Side-chain variation in a nanobody designed against an Lsr2 family protein

The target is an Lsr2 family protein from Actinomycetes: MAVRYETIYVDDLDGAEIEGGRAETIEFAFDGKTYTIDLDEQNAAAFREAIQPYLSAARPADNGKKRAAKTARRSSSSTTKSETGKIRAWARANGYTVSDRGRIPADIMEAYRAAN

The starting nanobody, numbered sequentially rather than by an antibody scheme, is: EVQLLESGGGEVQPGGSLRLSCAASGFTFSEYNMSWYRQAPGKQREWVSTIKSDGSTYYAESVKGRFTISRDNAKNTLYLQMSSLRAEDTAVYYCARPPSGKHRDRGRGVRVVWGQGTLVTVKP

Folding the sequences together gives this model.
């Protein structure tokens, strides 16, 4: 006996079909995990309103660990000012467009490391 | 192979009652949310009700207070008890299995499995 498959948009809370692609996607994190939920307009508004008291009372999360680790990785494995100049010169020689200052794009850094 | 087989449709007078059943096979029934949809002739398909794997229930506003969704996980069967039926409830009713929880599609669209439907006619 055959069944049919069809792709539709649904509200993840109540399972109702959302017409016209009017789903709102909300991303949130809780206890160190990131979630995505699709909700219709009414349920999305209800979600935002329900969480608002906690947002108002909360303090911003400390991103120092991520930034310190990123900064430490740059410092410990780091590109010096002269190394940055070498990478830019290499990138221009190999057909990449780079600015004279600022961060070197990650794709260019990957290409430099693979070649060197 | 996934199968959804609806039954229990028929003719009924306004104010009457019917109970629809959907026999499910080919998947772990208890892990999925299950839904009823309906489609009247010449109309777009309409969501009616959902029961989640945890037993939570949800209803379209047009059927709240008149319809009751339930499930029997031991029998792999979904039910819809319909009461106080009206002429506008006339439709083909479809058992549906949307993906949910760990079975949820990653994108915004979800791939729903549909049964063949059972006709409910409420005579004027």
């Amino acid at each position: 006996m055959a069944v049919r498959y069809e792709t539709i948009y649904v509200d993840d809370l109540d399972g109702a079909e959302i017409e016209g692609g009017r789903a709102e996607t909300i991303e949130f994190a809780f206890d160190g995990k990131t979630y995505t939920i699709d909700l219709d307009e009414q349920n999305a508004a209800a979600f935002r309103e329900a969480i608002q008291p906690y947002l108002s009372a909360a303090r911003p999360a400390d991103n120092g660990k991520k930034r310190a680790a990123k900064t430490a990785r740059r410092s410990s494995s780091s590109t010096t000012k002269s190394e940055t100049g070498k990478i830019r010169a290499w990138a221009r020689a190999n057909g990449y467009t780079v600015s004279d200052r600022g961060r070197i794009p990650a794709d260019i850094m990957e290409a430099y490391r693979a070649a060197n | 192979e996934v199968q959804l087989l609806e039954s229990g449709g028929g003719e009924v007078q306004p104010g009457g009652s019917l109970r629809l059943s959907c026999a499910a096979s080919g998947f772990t029934f208890s892990e999925y949310n299950m839904s009823w949809y309906r489609q009247a002739p010449g109309k777009q398909r309409e969501w009616v009700s959902t029961i989640k794997s945890d037993g939570s229930t949800y209803y379209a506003e047009s059927v709240k207070g008149r319809f009751t969704i339930s499930r029997d996980n031991a029998k792999n069967t979904l039910y819809l008890q319909m009461s106080s039926l009206r002429a506008e409830d006339t439709a083909v009713y479809y058992c549906a299995r949307p993906p949910s929880g760990k079975h949820r599609d990653r994108g915004r669209g979800v791939r729903v499995v549909w049964g063949q439907g059972t006709l409910v006619t409420v005579k004027p």

All structures and outcomes here are computed predictions, not laboratory measurements.

The first round combines Y58L in the binder's CDR2 with R108Y in CDR3. Y58 rests against target L13 and D14, and R108 hydrogen-bonds to the backbone of target A23. The variant is expected to be a much weaker binder. No reliable complex emerges, so the loss cannot be traced to either substitution, and the starting design remains the parent sequence.

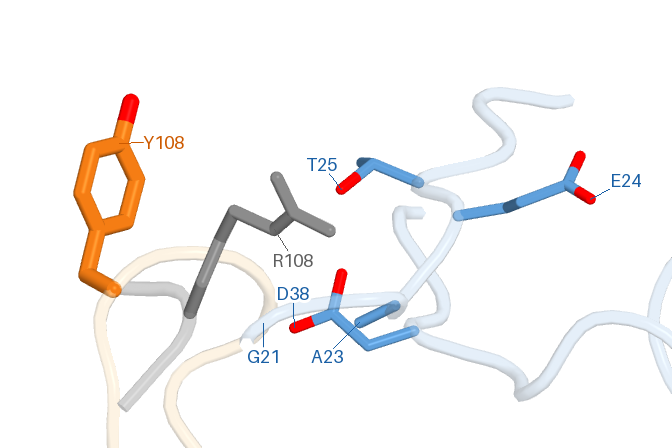
R108Y is overlaid on the parent's pose near target A23, T25 and D38, with the old side chain gray, the new one orange and target residues blue. Each close-up shows one of several predicted models, with close polar atoms joined by dashes; the discussion ignores those that don't recur across predictions.

Round 2 makes two CDR3 substitutions, D105G and R111L. D105 has no stable contact, while R111 lies against target Y5. The result is a better predicted binder and becomes the parent sequence. L111 meets target Y5, E6 and Y96. Leucine plausibly suits these aromatic neighbors better than a charged side chain, although removing the aspartate may also contribute.

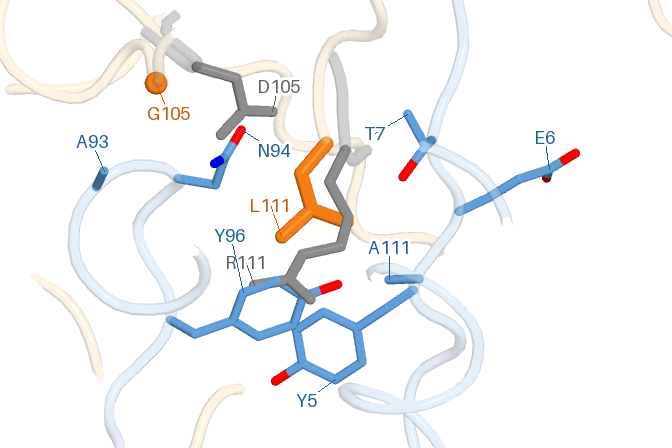
R111L and D105G are shown with target Y5, E6 and Y96, the old binder overlaid on the new pose.

Round 3 pairs T50R in CDR2 with V112I in CDR3. T50 touches target D14 and G15 and hydrogen-bonds to the D14 backbone; V112 pairs backbone to backbone with target E6 and leans on I8. Predicted binding is far poorer, and the nanobody finds no dependable placement. Both substitutions add bulk, so either site may be short of room.

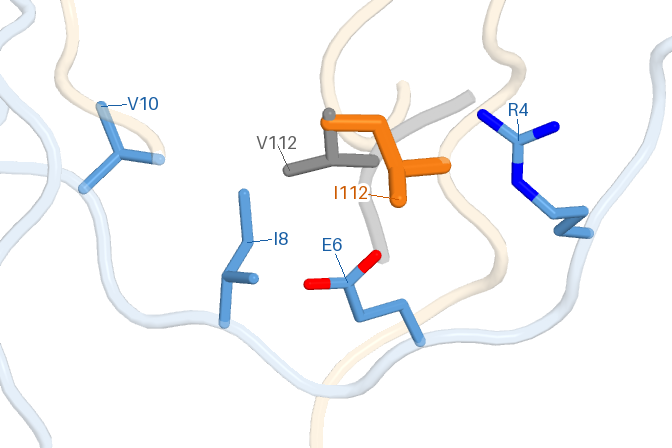
V112I is shown beside target E6, I8 and V10.

In round 4, CDR3 receives R106Y and G109F. R106 has no lasting contact, and G109 only grazes target T7, I8 and Y9. Expected binding is essentially unchanged, and the parent sequence stays. F109 settles against all three residues while Y106 remains free, suggesting that covering more surface is not sufficient in itself.

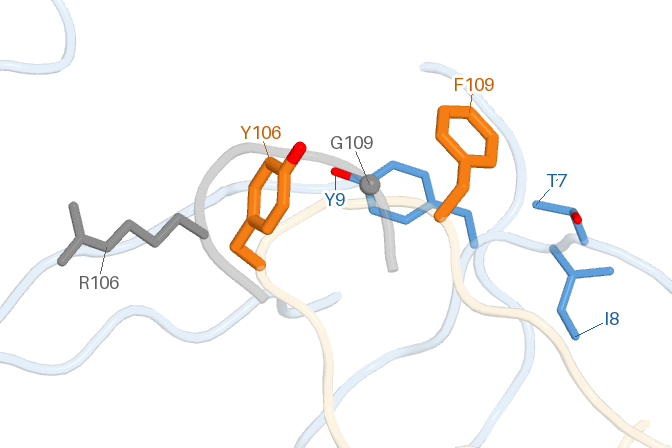
G109F and R106Y appear with target T7, I8 and Y9.

Round 5 replaces two glycines through G105S and G109E, the first without a steady partner and the second skimming target T7 to Y9. This variant is expected to be a stronger binder, and both substitutions are carried forward. E109 lies against target Y9, binder L111 gains target T7, and S105 stays unengaged. The added packing or a less flexible loop could account for the gain.

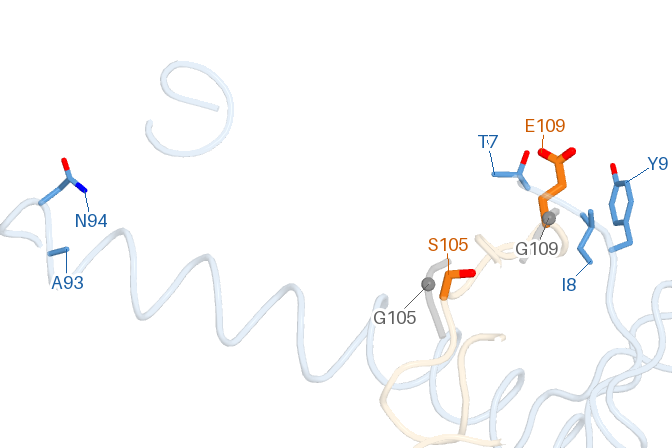
G109E and G105S appear with target T7, I8 and Y9.

Round 6 tests T50S and E109L. T50 hydrogen-bonds to the target's D14 backbone and touches D14 and G15, while E109 contacts target Y9. Predicted binding is about level, so neither is adopted. S50 keeps the hydrogen bond but loses the packing, and L109 touches target I8 and Y9. Unless the effects cancel, neither the threonine methyl nor the glutamate charge seems essential.

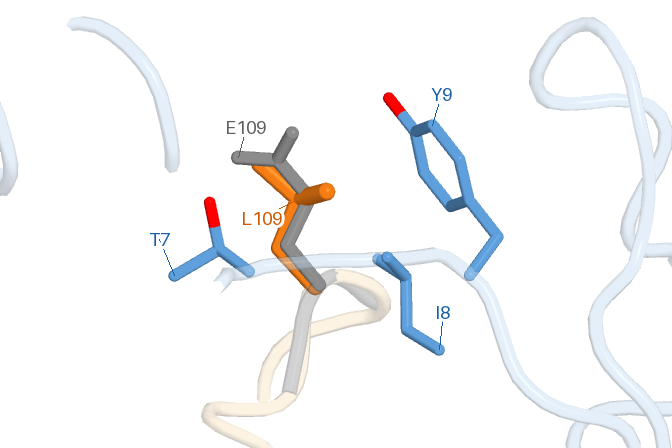
E109L is shown near target T7, I8 and Y9, the old binder overlaid on the new pose.

Round 7 introduces P98L and E109R in CDR3, where P98 has no persistent contact and E109 rests on target Y9. The variant is a far better predicted binder and becomes the parent sequence. L98 reaches target G15, and R109 lies along target T7 and Y9, hydrogen-bonding to the T7 backbone. Binder W47 and W114 gain hydrogen bonds to the target's D14 backbone and E6, respectively, though binder T50 and L111 lose some packing. Arginine may suit this acidic region, and leucine may fill a gap, but their contributions cannot be separated.

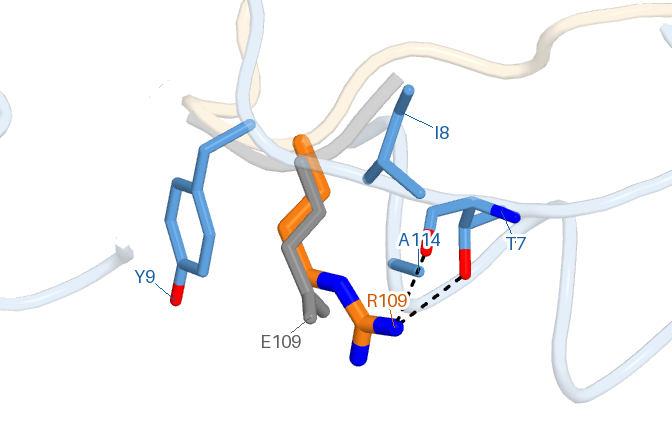
E109R is shown near target T7, I8 and Y9, the old binder overlaid on the new pose.

Round 8 joins K52R in CDR2 to R97N in CDR3. K52 hydrogen-bonds to the backbone of target D12 and L13; R97 has no steady partner. A weaker binder is expected. R52 retains both bonds, while binder L4 loses target V3 and binder T50 regains target G15. These small differences do not clearly explain the decline.

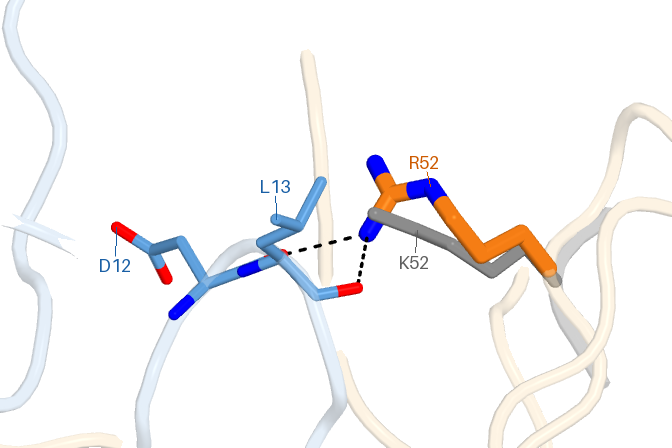
K52R is shown beside target D12 and L13.

In round 9, Y58N replaces the ring lying on target L13 and D14, and S105I alters a serine with no stable contact. This is a much poorer predicted binder. N58 touches D14 but no longer L13, and I105 remains unengaged. Lost hydrophobic contact with the target's leucine is a likely cause, though isoleucine could also disturb CDR3.

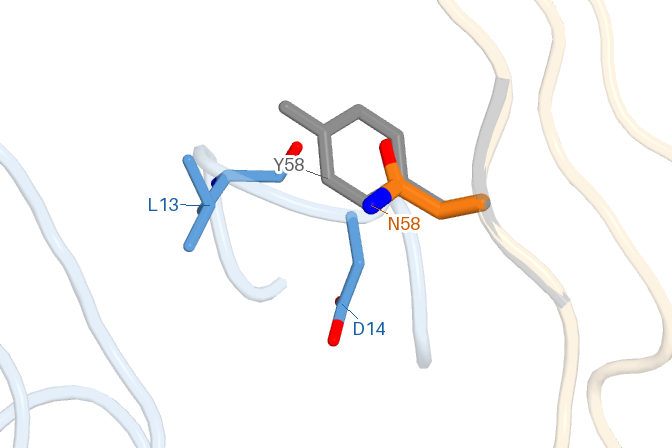
Y58N is shown beside target L13 and D14.

Round 10 combines R97T, at a position without regular contact, with V112E, at the valine that pairs with the target's E6 backbone and touches I8. The variant is expected to bind much more weakly, and no trustworthy pose is obtained. A carboxylate between the target's nonpolar I8 and acidic E6 would plausibly be unfavorable, but R97T may share responsibility.

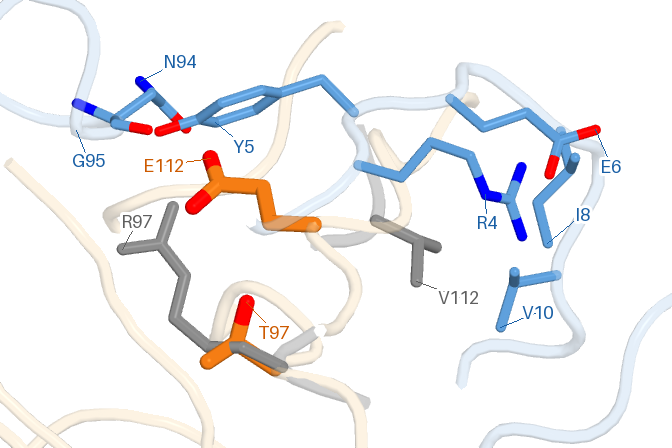
V112E and R97T are overlaid on the parent's pose near target E6, I8 and V10.

Round 11 removes two CDR3 side chains with R108G and V110G. R108 touches target Y9 and D38 and hydrogen-bonds to T25 and the A23 backbone; V110 pairs with the target's I8 backbone and rests on V10. The outcome is a poorer predicted binder. Binder G107 and G108 form new backbone hydrogen bonds, and G110 keeps its pairing but loses the V10 packing. The new bonds apparently do not make up for the missing side chains and added flexibility.

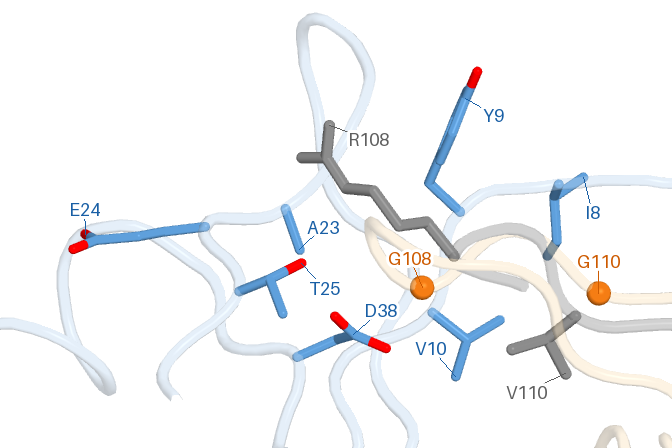
R108G and V110G appear with target I8, Y9, V10, A23, T25 and D38.

Round 12 makes K52L and V110I, changing the lysine bonded to the target's D12 and L13 backbone and the valine facing target I8 and V10. Binding is predicted to weaken. I110 preserves the valine's contacts, whereas L52 scarcely reaches L13. Because a leucine side chain cannot donate hydrogen bonds, K52L is the likelier cause.

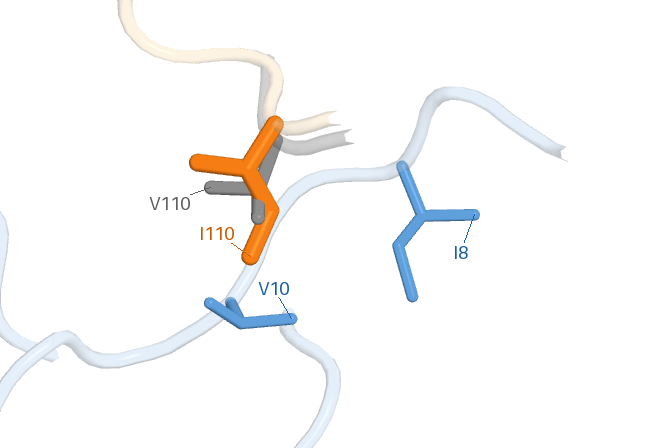
V110I is shown near target I8 and V10, the old binder overlaid on the new pose.

Round 13 replaces two arginines through R97I and R108P. R97 has no steady contact, while R108 spans target Y9, A23, T25 and D38. The variant is expected to be a weaker binder. P108 retains only Y9, I97 stays free, and binder W114 loses its hydrogen bond to target E6. Proline's inability to reproduce the arginine's reach and hydrogen bonding probably contributes.

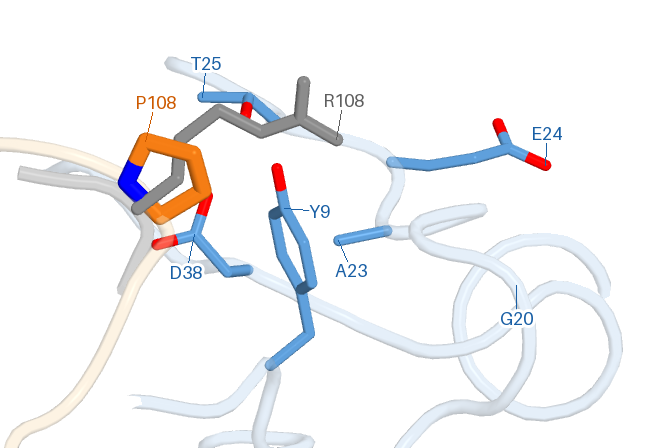
R108P appears with target Y9, A23, T25 and D38.

In round 14, L111R restores arginine at the position touching target Y5, and V112T changes the valine engaging target E6 and I8. A far poorer predicted binder results, with no well-defined complex. Both substitutions make nonpolar contact positions more polar, which may undermine the backbone pairing around them.

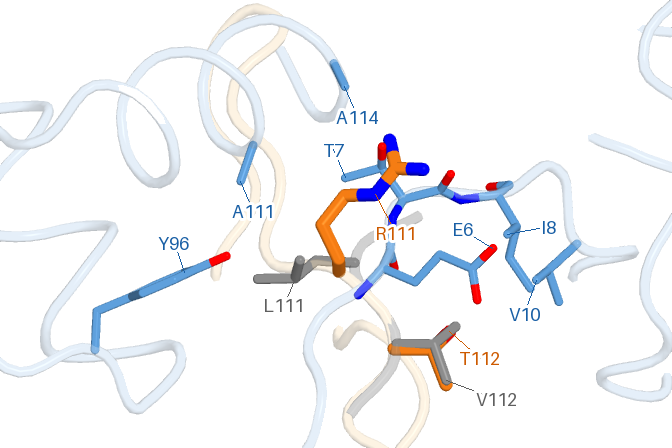
L111R and V112T are overlaid on the parent's pose near target E6, T7, I8 and Y96.

Round 15 pairs Y32Q in CDR1 with G107Y in CDR3. Y32 has no consistent contact, and G107 only brushes target D38. The variant is expected to bind more weakly. Q32 is likewise unengaged and Y107 still hardly meets D38, so the contacts leave this result unexplained.

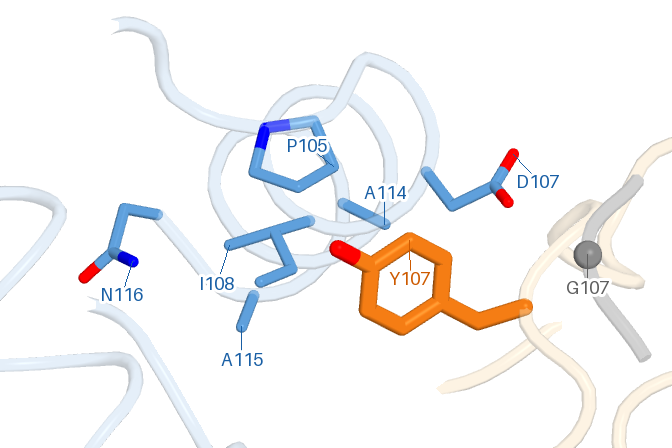
G107Y is shown with target P105, D107 and I108.

Round 16 tests K52W, at the lysine bonded to the target's D12 and L13 backbone, with H103P, at a CDR3 residue lacking a stable partner. The product is a poorer predicted binder. W52 spreads over target D12 to G15 but hydrogen-bonds only to L13, and P103 grazes D12. The pose shifts, with binder W47 and L98 losing target G15, perhaps because the bulky ring or the proline displaces its neighbors.

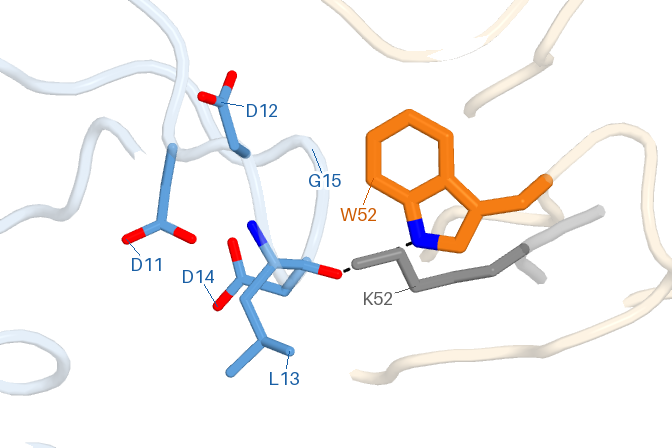
K52W is shown against target D11 to G15.

Round 17 combines S35R in CDR1 with V110A. S35 lightly touches target G15, and V110 engages target I8 and V10. A much weaker binder is expected, and its placement is unresolved. Since even glycine at 110 allows a defined complex in round 11, crowding by R35 is a reasonable but unproven explanation.

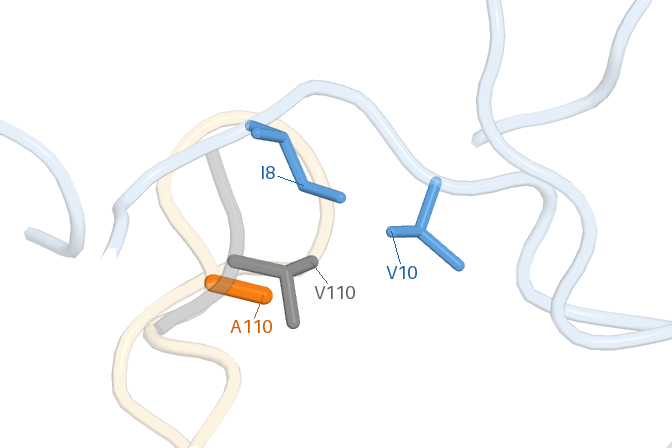
V110A is overlaid on the parent's pose near target I8 and V10.

Round 18 introduces Y58D and V110T, where tyrosine covers target L13 and D14 and valine meets target I8 and V10. Predicted binding is poorer. T110 keeps the valine's contacts, but D58 loses L13, and binder W47 and K52 lose hydrogen bonds to the target's D14 and D12 backbone, respectively. A short acidic side chain probably fits this acidic loop badly.

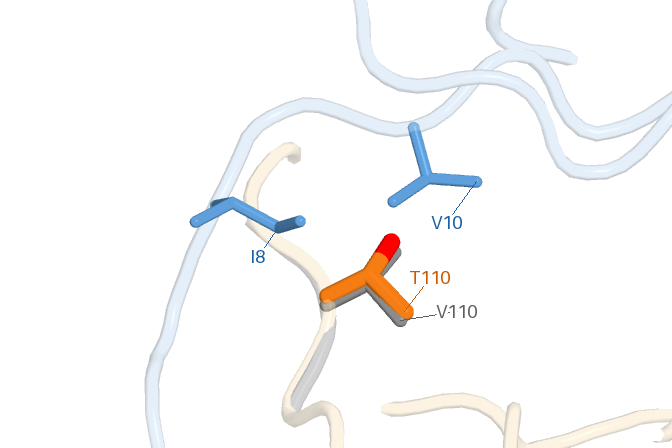
V110T is shown beside target I8 and V10.

Round 19 brings together K52L and R108Y. K52 bonds to the target's D12 and L13 backbone, and R108 reaches target Y9, A23, T25 and D38. The variant is expected to be a weaker binder. L52 makes only marginal contact with L13, and Y108 lies on target Y9 and R22 without the arginine's hydrogen bonds. Losing two positively charged donors near acidic residues is the probable cost.

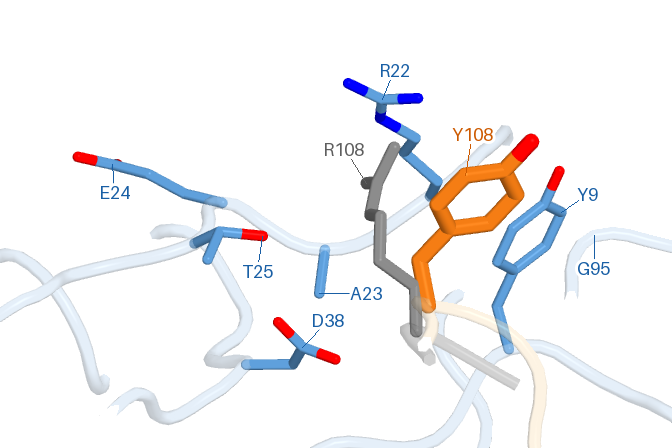
R108Y appears with target Y9, R22, A23, T25 and D38.

The best design overall is the parent sequence from round 7, a far better predicted binder than the start, from which it differs by P98L, D105S, G109R and R111L: EVQLLESGGGEVQPGGSLRLSCAASGFTFSEYNMSWYRQAPGKQREWVSTIKSDGSTYYAESVKGRFTISRDNAKNTLYLQMSSLRAEDTAVYYCARLPSGKHRSRGRRVLVVWGQGTLVTVKP

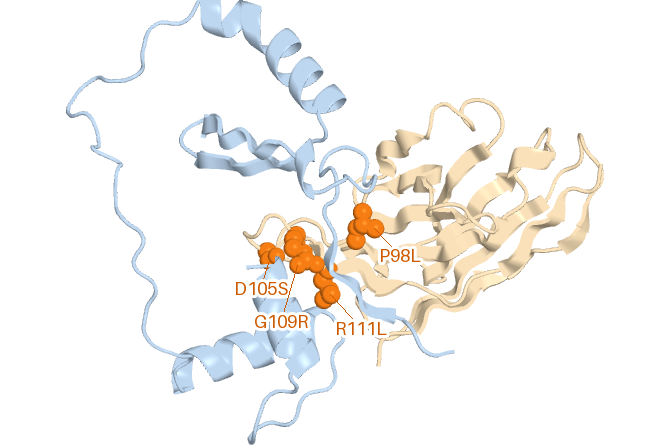
The whole final complex is shown with the target pale blue, the binder pale orange and side chains that differ from the start as orange spheres.

The predictions favor a binder that pairs its backbone with the target's first strand, through binder V110, V112 and W114 opposite target I8, E6 and R4. Along this stretch they favor valine at 110 and 112, leucine at 111 against target Y5, and arginine at 109 along target T7 and Y9. Nearby, long basic side chains suit the target's acidic residues: binder R104 forms salt bridges with target D12 and D38, binder R45 does so with target E6 and E17, and binder R108 reaches target A23, T25 and D38. Around the target's D12 to G15 loop, the preferred binder offers lysine at 52, a small hydroxyl side chain at 50, aromatic rings at 47 and 58, and leucine at 98.

The predictions disfavor larger or polar residues at 112, arginine at 35 or 50, loss of the ring at 58, and replacement of K52, R108 or V110. Every variant lacking R97 also fares worse, although that residue has no steady target contact. Because all substitutions come in pairs, these preferences remain inferences, firmest where several rounds agree.